A protein surface that mixes charged side chains, nonpolar patches and exposed backbone poses an awkward chemical problem. A binder has to displace water from all of them and offer each something suitable in return. Our example was such a surface on a DUF600 family protein from the Rhizobium/Agrobacterium group. Nothing was tested at the bench: the structures and all effects on binding were a model's predictions.

The target sequence was: MSDNSGLVGDLVAVIMNSSEIEQQNWEEFSLVIAYDDDGVSETYGYSYDTNGEWEAIAVRPRLVRQEAGAYRDWLKQENDKAFIKMLLQFNRSNNGFNVDLEYENPARWSVTPSNLGEMTKELRPQLRS

The starting minibinder, 84 residues long, was: HEEEEEEEEELLRKLKISLHRFQKKFKHRTAKAFYKILANKVEKLQEELADGANPKKLEKKVKKLKKAIKKAEKKFAKKEAKKQ

Here is the predicted structure of the unmutated complex.
């Protein structure tokens, strides 16, 4: 598992099998994974069902630490630079995914009490066929 | 060092109490969603304490998160007042 698709696939698999996600009726998810000096520092995001209804999700950082860390380490070697945040989006109906990386702005994709409703739309995947 | 660890545990316990009060006070869907974000951050701090994190660094993070909880309480209280 040393290529982009394989490493992302391993991470998606861990997220899908988490109790946080597995218990939900979902078609897609968006998960923001943030990193600090000690590795994965937080996750947060949303699941979306086939009608587009959202639920907030937060997968425990310890659960994804290995796979999320491996992807970041691999990409750092390829690009000489480590991203600080990642947006991972996945659609289980067609196995489509998207990864977006932030290298400099720790506020990117941040959810606040004021913007939470808008962020459910901003982070919504565009992965349907 | 031992005394600092006990102070950090007390700060974290007070933070958990504040988070619990937020959860009980605000039942709206968006408040519940934000509670999940805050709870995830608190759990991370618990792991850092257990792993022997630097006491001053941990204290800083706890205080910052406590302020974030207070800000959220204020914002969600305003939203509930407007609905009335």
């Amino acid at each position: 598992m040393s290529d982009n698709s394989g490493l992302v696939g391993d991470l998606v698999a861990v997220i899908m099998n988490s109790s946080e996600i597995e218990q939900q009726n979902w078609e897609e998810f968006s998960l923001v994974i943030a990193y600090d000096d000690d590795g994965v520092s937080e996750t947060y995001g949303y699941s979306y069902d086939t009608n587009g209804e959202w639920e907030a999700i937060a997968v425990r950082p310890r659960l994804v630490r290995q796979e999320a860390g491996a992807y970041r380490d691999w990409l750092k070697q390829e690009n000489d630079k480590a991203f600080i945040k990642m947006l991972l989006q996945f659609n289980r109906s067609n196995n489509g995914f998207n990864v977006d990386l932030e290298y400099e702005n720790p506020a990117r994709w941040s959810v606040t009490p004021s913007n939470l409703g808008e962020m459910t739309k901003e982070l919504r995947p565009q992965l349907r066929s | 060092h031992e005394e600092e660890e006990e102070e950090e545990e007390e700060l974290l316990r007070k933070l958990k109490i504040s988070l619990h009060r937020f959860q009980k006070k605000f039942k709206h869907r968006t408040a519940k969603a934000f509670y999940k974000i805050l709870a995830n951050k608190v759990e991370k701090l618990q792991e850092e304490l257990a792993d022997g994190a630097n006491p001053k660094k941990l204290e800083k993070k706890v205080k910052k998160l406590k302020k974030a909880i207070k800000k959220a309480e204020k914002k969600f209280a305003k939203k509930e007042a407007k609905k009335q």

Its second helix lay across the site, with the third adding further contacts. Each new design was compared with the best so far, which we will call the reference.

## Design 1: K75E

We began in the binder's third helix with K75E, which was predicted to improve binding. The lysine had rested against target P113; glutamate kept that contact and added a hydrogen bond to the backbone of target S114. That bond may explain the gain, although other contacts shifted too, including the loss of a salt bridge from binder R29 to target E53. This design became the reference.

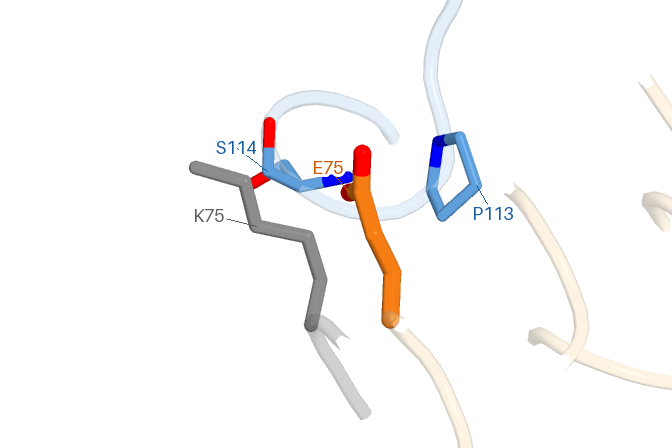
K75E beside target P113 and S114, with the old side chain in gray, the new one in orange and target residues in blue. In every panel, a dashed line is a polar contact in that particular model; some don't hold up in repeat predictions, and the text doesn't count them.

## Design 2: N40D

N40D, in the second helix, scored far below the reference. Asparagine had hydrogen-bonded to the backbone of target A58 and leaned on R60, whereas with aspartate the binder could not be placed reliably. Aspartate has a similar shape, but it is charged and lacks the amide's hydrogen-bond donor, and either difference could have mattered.

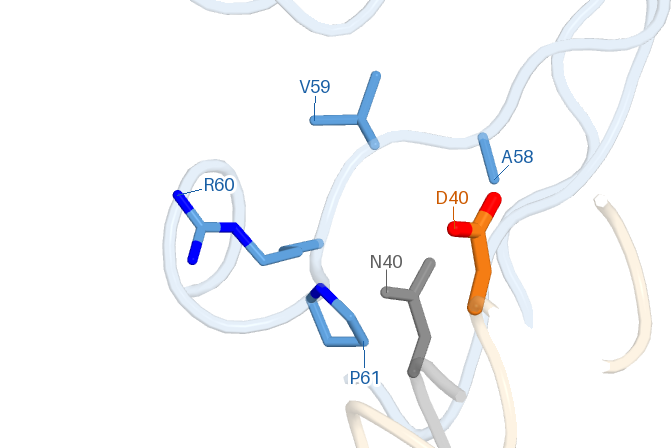
N40D with target A58, V59, R60 and P61.

## Design 3: R29M

Earlier in that helix, R29M was predicted to impair binding severely. Arginine had lain against target W54 and hydrogen-bonded to its backbone. Methionine offers a long chain but cannot donate such a bond, perhaps the reason no convincing complex emerged. The arginine stayed.

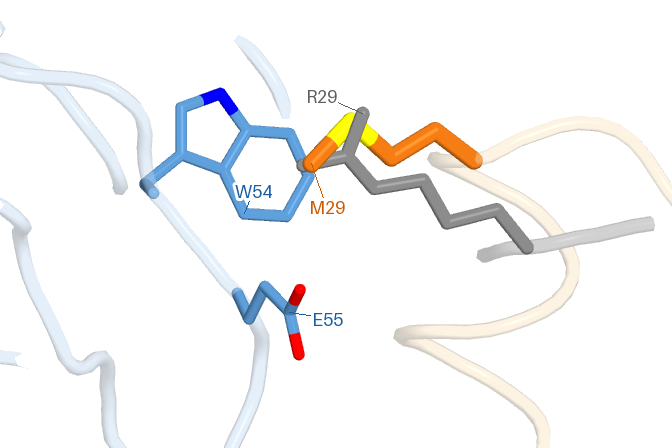
R29M near target W54 and E55.

## Design 4: I37T

With I37T, also in the second helix, the design was predicted to bind worse, and it was set aside. Both side chains touched target Y44, so the contacts alone did not explain the drop. The smaller, more polar threonine may have covered the aromatic ring less well.

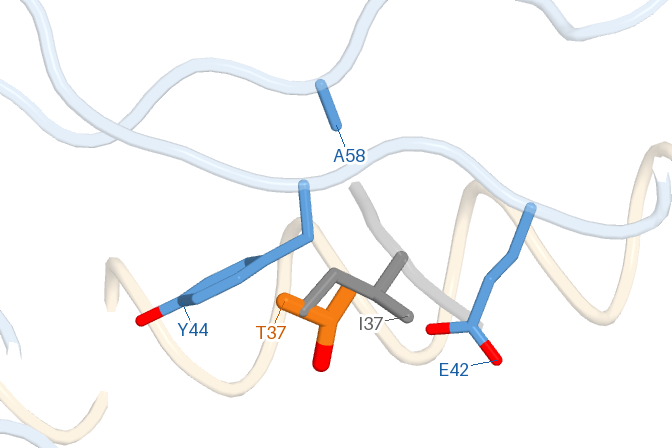
I37T among target E42, Y44 and A58.

## Design 5: K36V

Next door, K36V scored far above the reference. Lysine had formed a salt bridge with target E20; valine gave that up and settled against A56, I57 and A58. Among other shifts, binder A33 regained contact with target W54, and binder N40 and K44 gained hydrogen bonds to the backbone of target T43 and V40, respectively. Covering a nonpolar patch was apparently worth more than the ion pair, and V36 joined E75 in the reference.

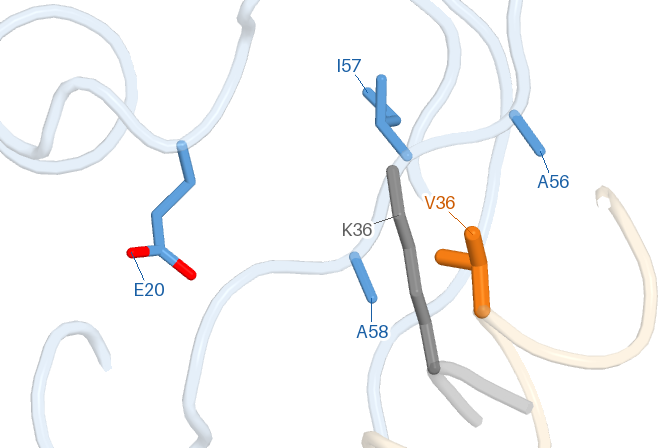
K36V with target E20, A56, I57 and A58.

## Design 6: F76K

Back in the third helix, F76K was predicted to impair binding greatly. Phenylalanine had sat against target P113, and the lysine version had no dependable binding arrangement. Aromatic rings pair well with proline, an interaction that a flexible, charged chain probably could not replace.

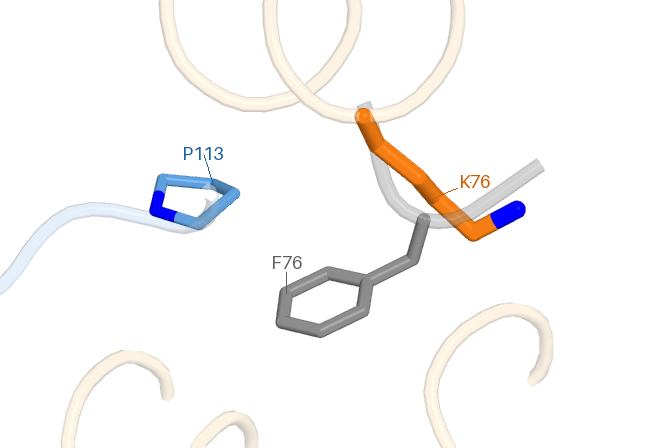
F76K beside target P113.

## Design 7: T30K

The second-helix replacement T30K was predicted to improve binding. Threonine and lysine both contacted target L116, while binder N40 newly pressed against target T43. Lysine's longer hydrocarbon stem may have suited the leucine, though the contacts left the cause uncertain. The reference now carried K30, V36 and E75.

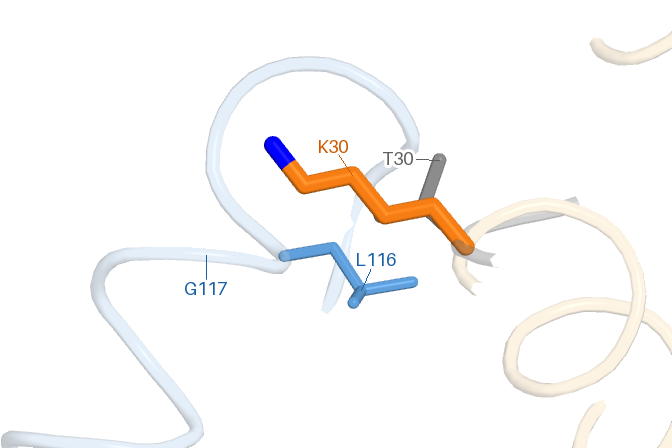
T30K near target L116 and G117.

## Design 8: V36E

V36E revisited the second helix and scored far below the reference. Where valine had fitted against target A56, I57 and A58, glutamate only grazed the alanines, and binder K44 lost its bond to the backbone of target V40. With lysine and glutamate both well behind valine, this patch seemed to prefer a compact, nonpolar partner.

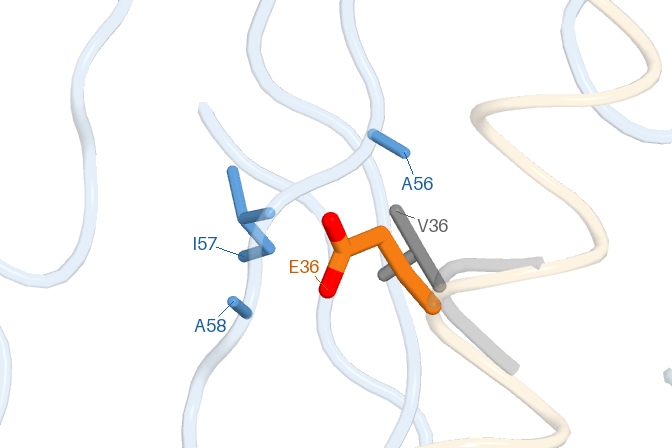
V36E with target A56, I57 and A58.

## Design 9: N40D

On the updated reference, N40D was again predicted to bind far worse. By now the asparagine was hydrogen-bonded to the backbone of target T43 and V59 and nestled among T43, A58 and P61. Aspartate once more left the binder without a credible placement, plausibly because a negative charge is costly to bury near backbone carbonyls.

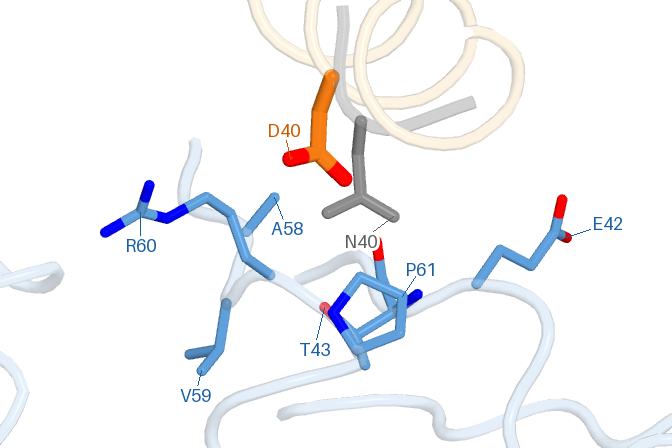
N40D amid target T43, A58, V59 and P61.

## Design 10: I37K

I37K brought a large predicted impairment of binding. From the second helix, isoleucine had reached target Y44 and V111; with lysine, no trustworthy complex was found. Taken with the threonine result, this suggested a hydrophobic spot that tolerated polarity poorly and charge even less.

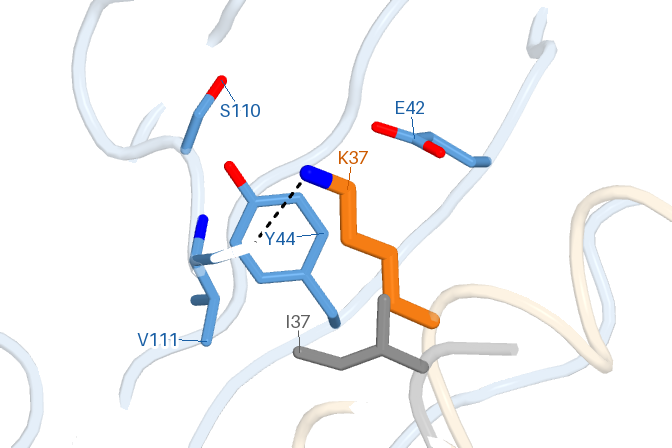
I37K with target E42, Y44, S110 and V111.

## Design 11: K79L

Near the end of the third helix, K79L scored about level with the reference. Lysine had merely brushed target P113 and S114, and leucine just skimmed P113. Neither seemed engaged enough to matter much, and the lysine remained.

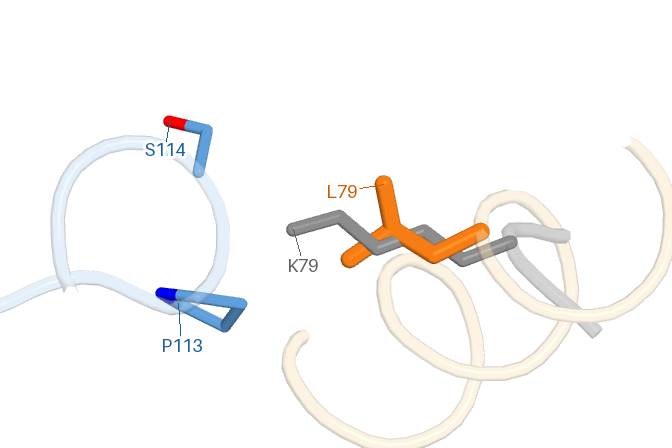
K79L near target P113 and S114.

## Design 12: E48R

A charge reversal in the second helix, E48R, scored below the reference. Glutamate had sat near the similarly charged target D36 and D38, and arginine formed salt bridges with both. You would expect that to help, so the contacts did not account for the result. The replacement was not kept.

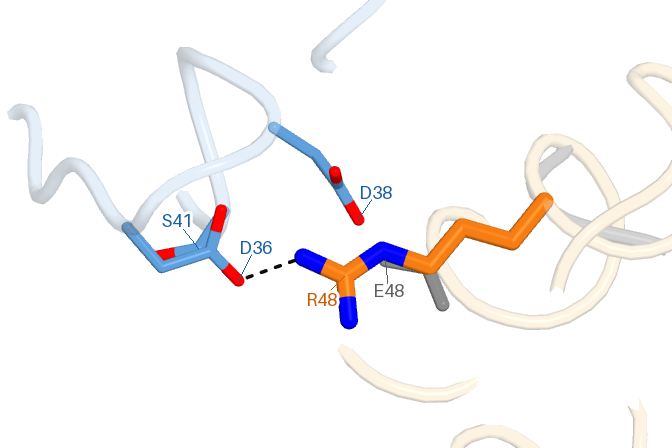
E48R with target D36, D38 and S41.

## Design 13: N40T

The design carrying N40T was predicted to bind far worse. Threonine still touched target A58 but lost asparagine's hydrogen bonds to the backbone of T43 and V59. Farther along the second helix, binder E47 lost its hold on target P61 and the R62 backbone. Since a neutral replacement also fared badly, the reach and bonding pattern of the amide probably mattered.

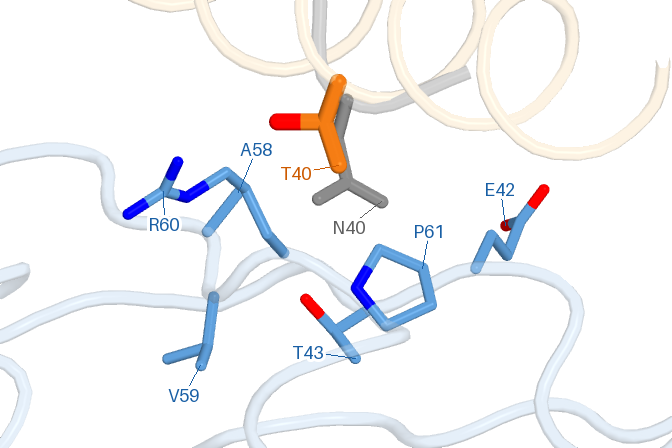
N40T amid target T43, A58, V59 and P61.

## Design 14: F76S

F76S, in the third helix, scored far below the reference. The ring that had met target P113 was gone, and the binder's position became uncertain. Neither small serine nor long lysine had stood in for phenylalanine, which pointed to a need for its broad nonpolar face.

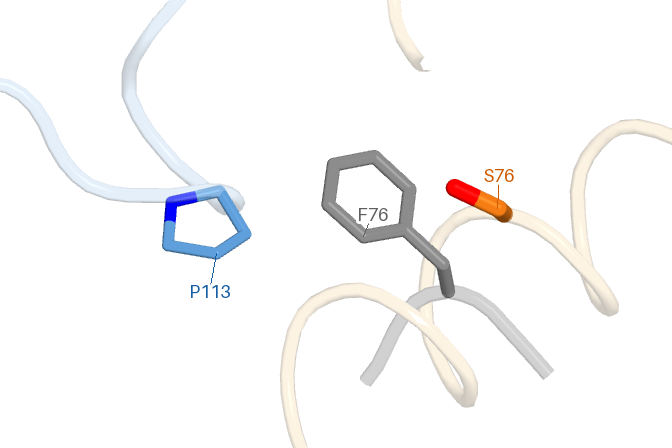
F76S beside target P113.

## Design 15: K30R

K30R left predicted binding essentially unchanged. Arginine reached from the second helix to target L116 as lysine had, suggesting that either long, positive side chain would serve. The reference kept lysine.

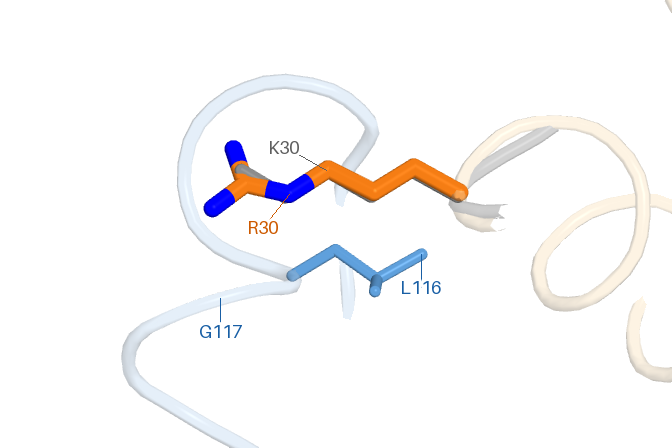
K30R near target L116 and G117.

## Design 16: A33M

One helical turn along, A33M was predicted to impair binding sharply. Alanine had tucked its methyl group against target W54 and L116, while methionine yielded no reliable complex. Most likely there was too little room for the larger side chain.

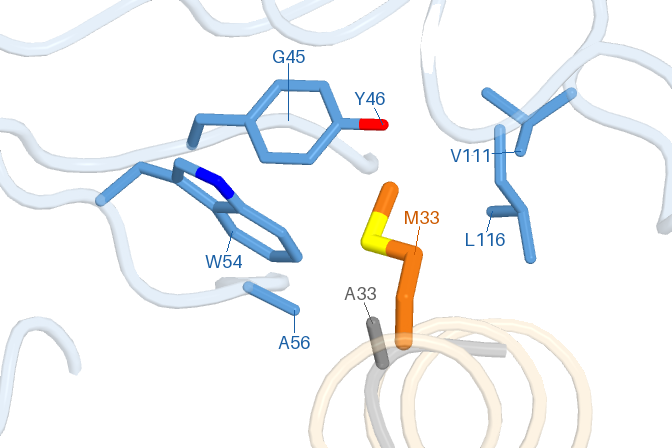
A33M among target Y46, W54, A56, V111 and L116.

## What the predictions favored

The best overall was design 7, which combined T30K, K36V and K75E. It was predicted to bind far better than the starting minibinder, with a confidently modelled interface.

Its sequence was: HEEEEEEEEELLRKLKISLHRFQKKFKHRKAKAFYVILANKVEKLQEELADGANPKKLEKKVKKLKKAIKKAEKEFAKKEAKKQ

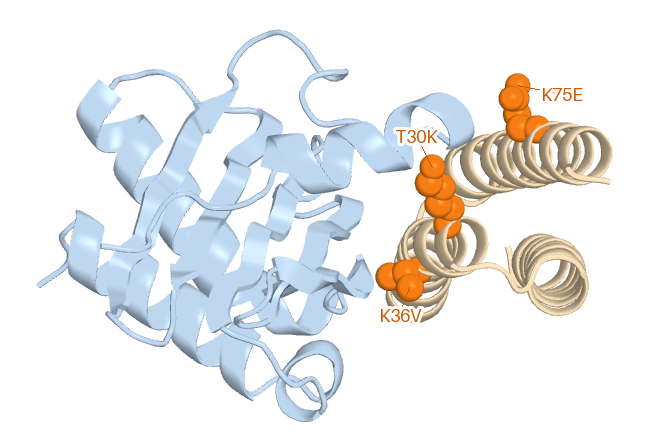
The whole final complex, with the target in pale blue, the binder in pale orange and the side chains changed by T30K, K36V and K75E as orange spheres.

So what did this target want? The binder's second helix carried most of the interface. There the predictions favored a small A33 against target W54 and L116, a compact, nonpolar V36 on target A56 to A58, and a hydrophobic I37 against target Y44 and V111. They also favored side chains that bonded to the target's backbone: R29 at target W54, and N40 at target T43 and V59. At binder position 30, lysine or arginine suited target L116.

In the third helix, they favored an aromatic F76 on target P113, with glutamate preferred to lysine at binder position 75. Position 79 accepted lysine or leucine alike.

The predictions argued against added bulk at binder position 33, charge at 36, polarity at 37, and giving up the arginine at 29, the amide at 40 or the ring at 76. They also disfavored arginine at 48, a reminder that new salt bridges need not improve predicted binding.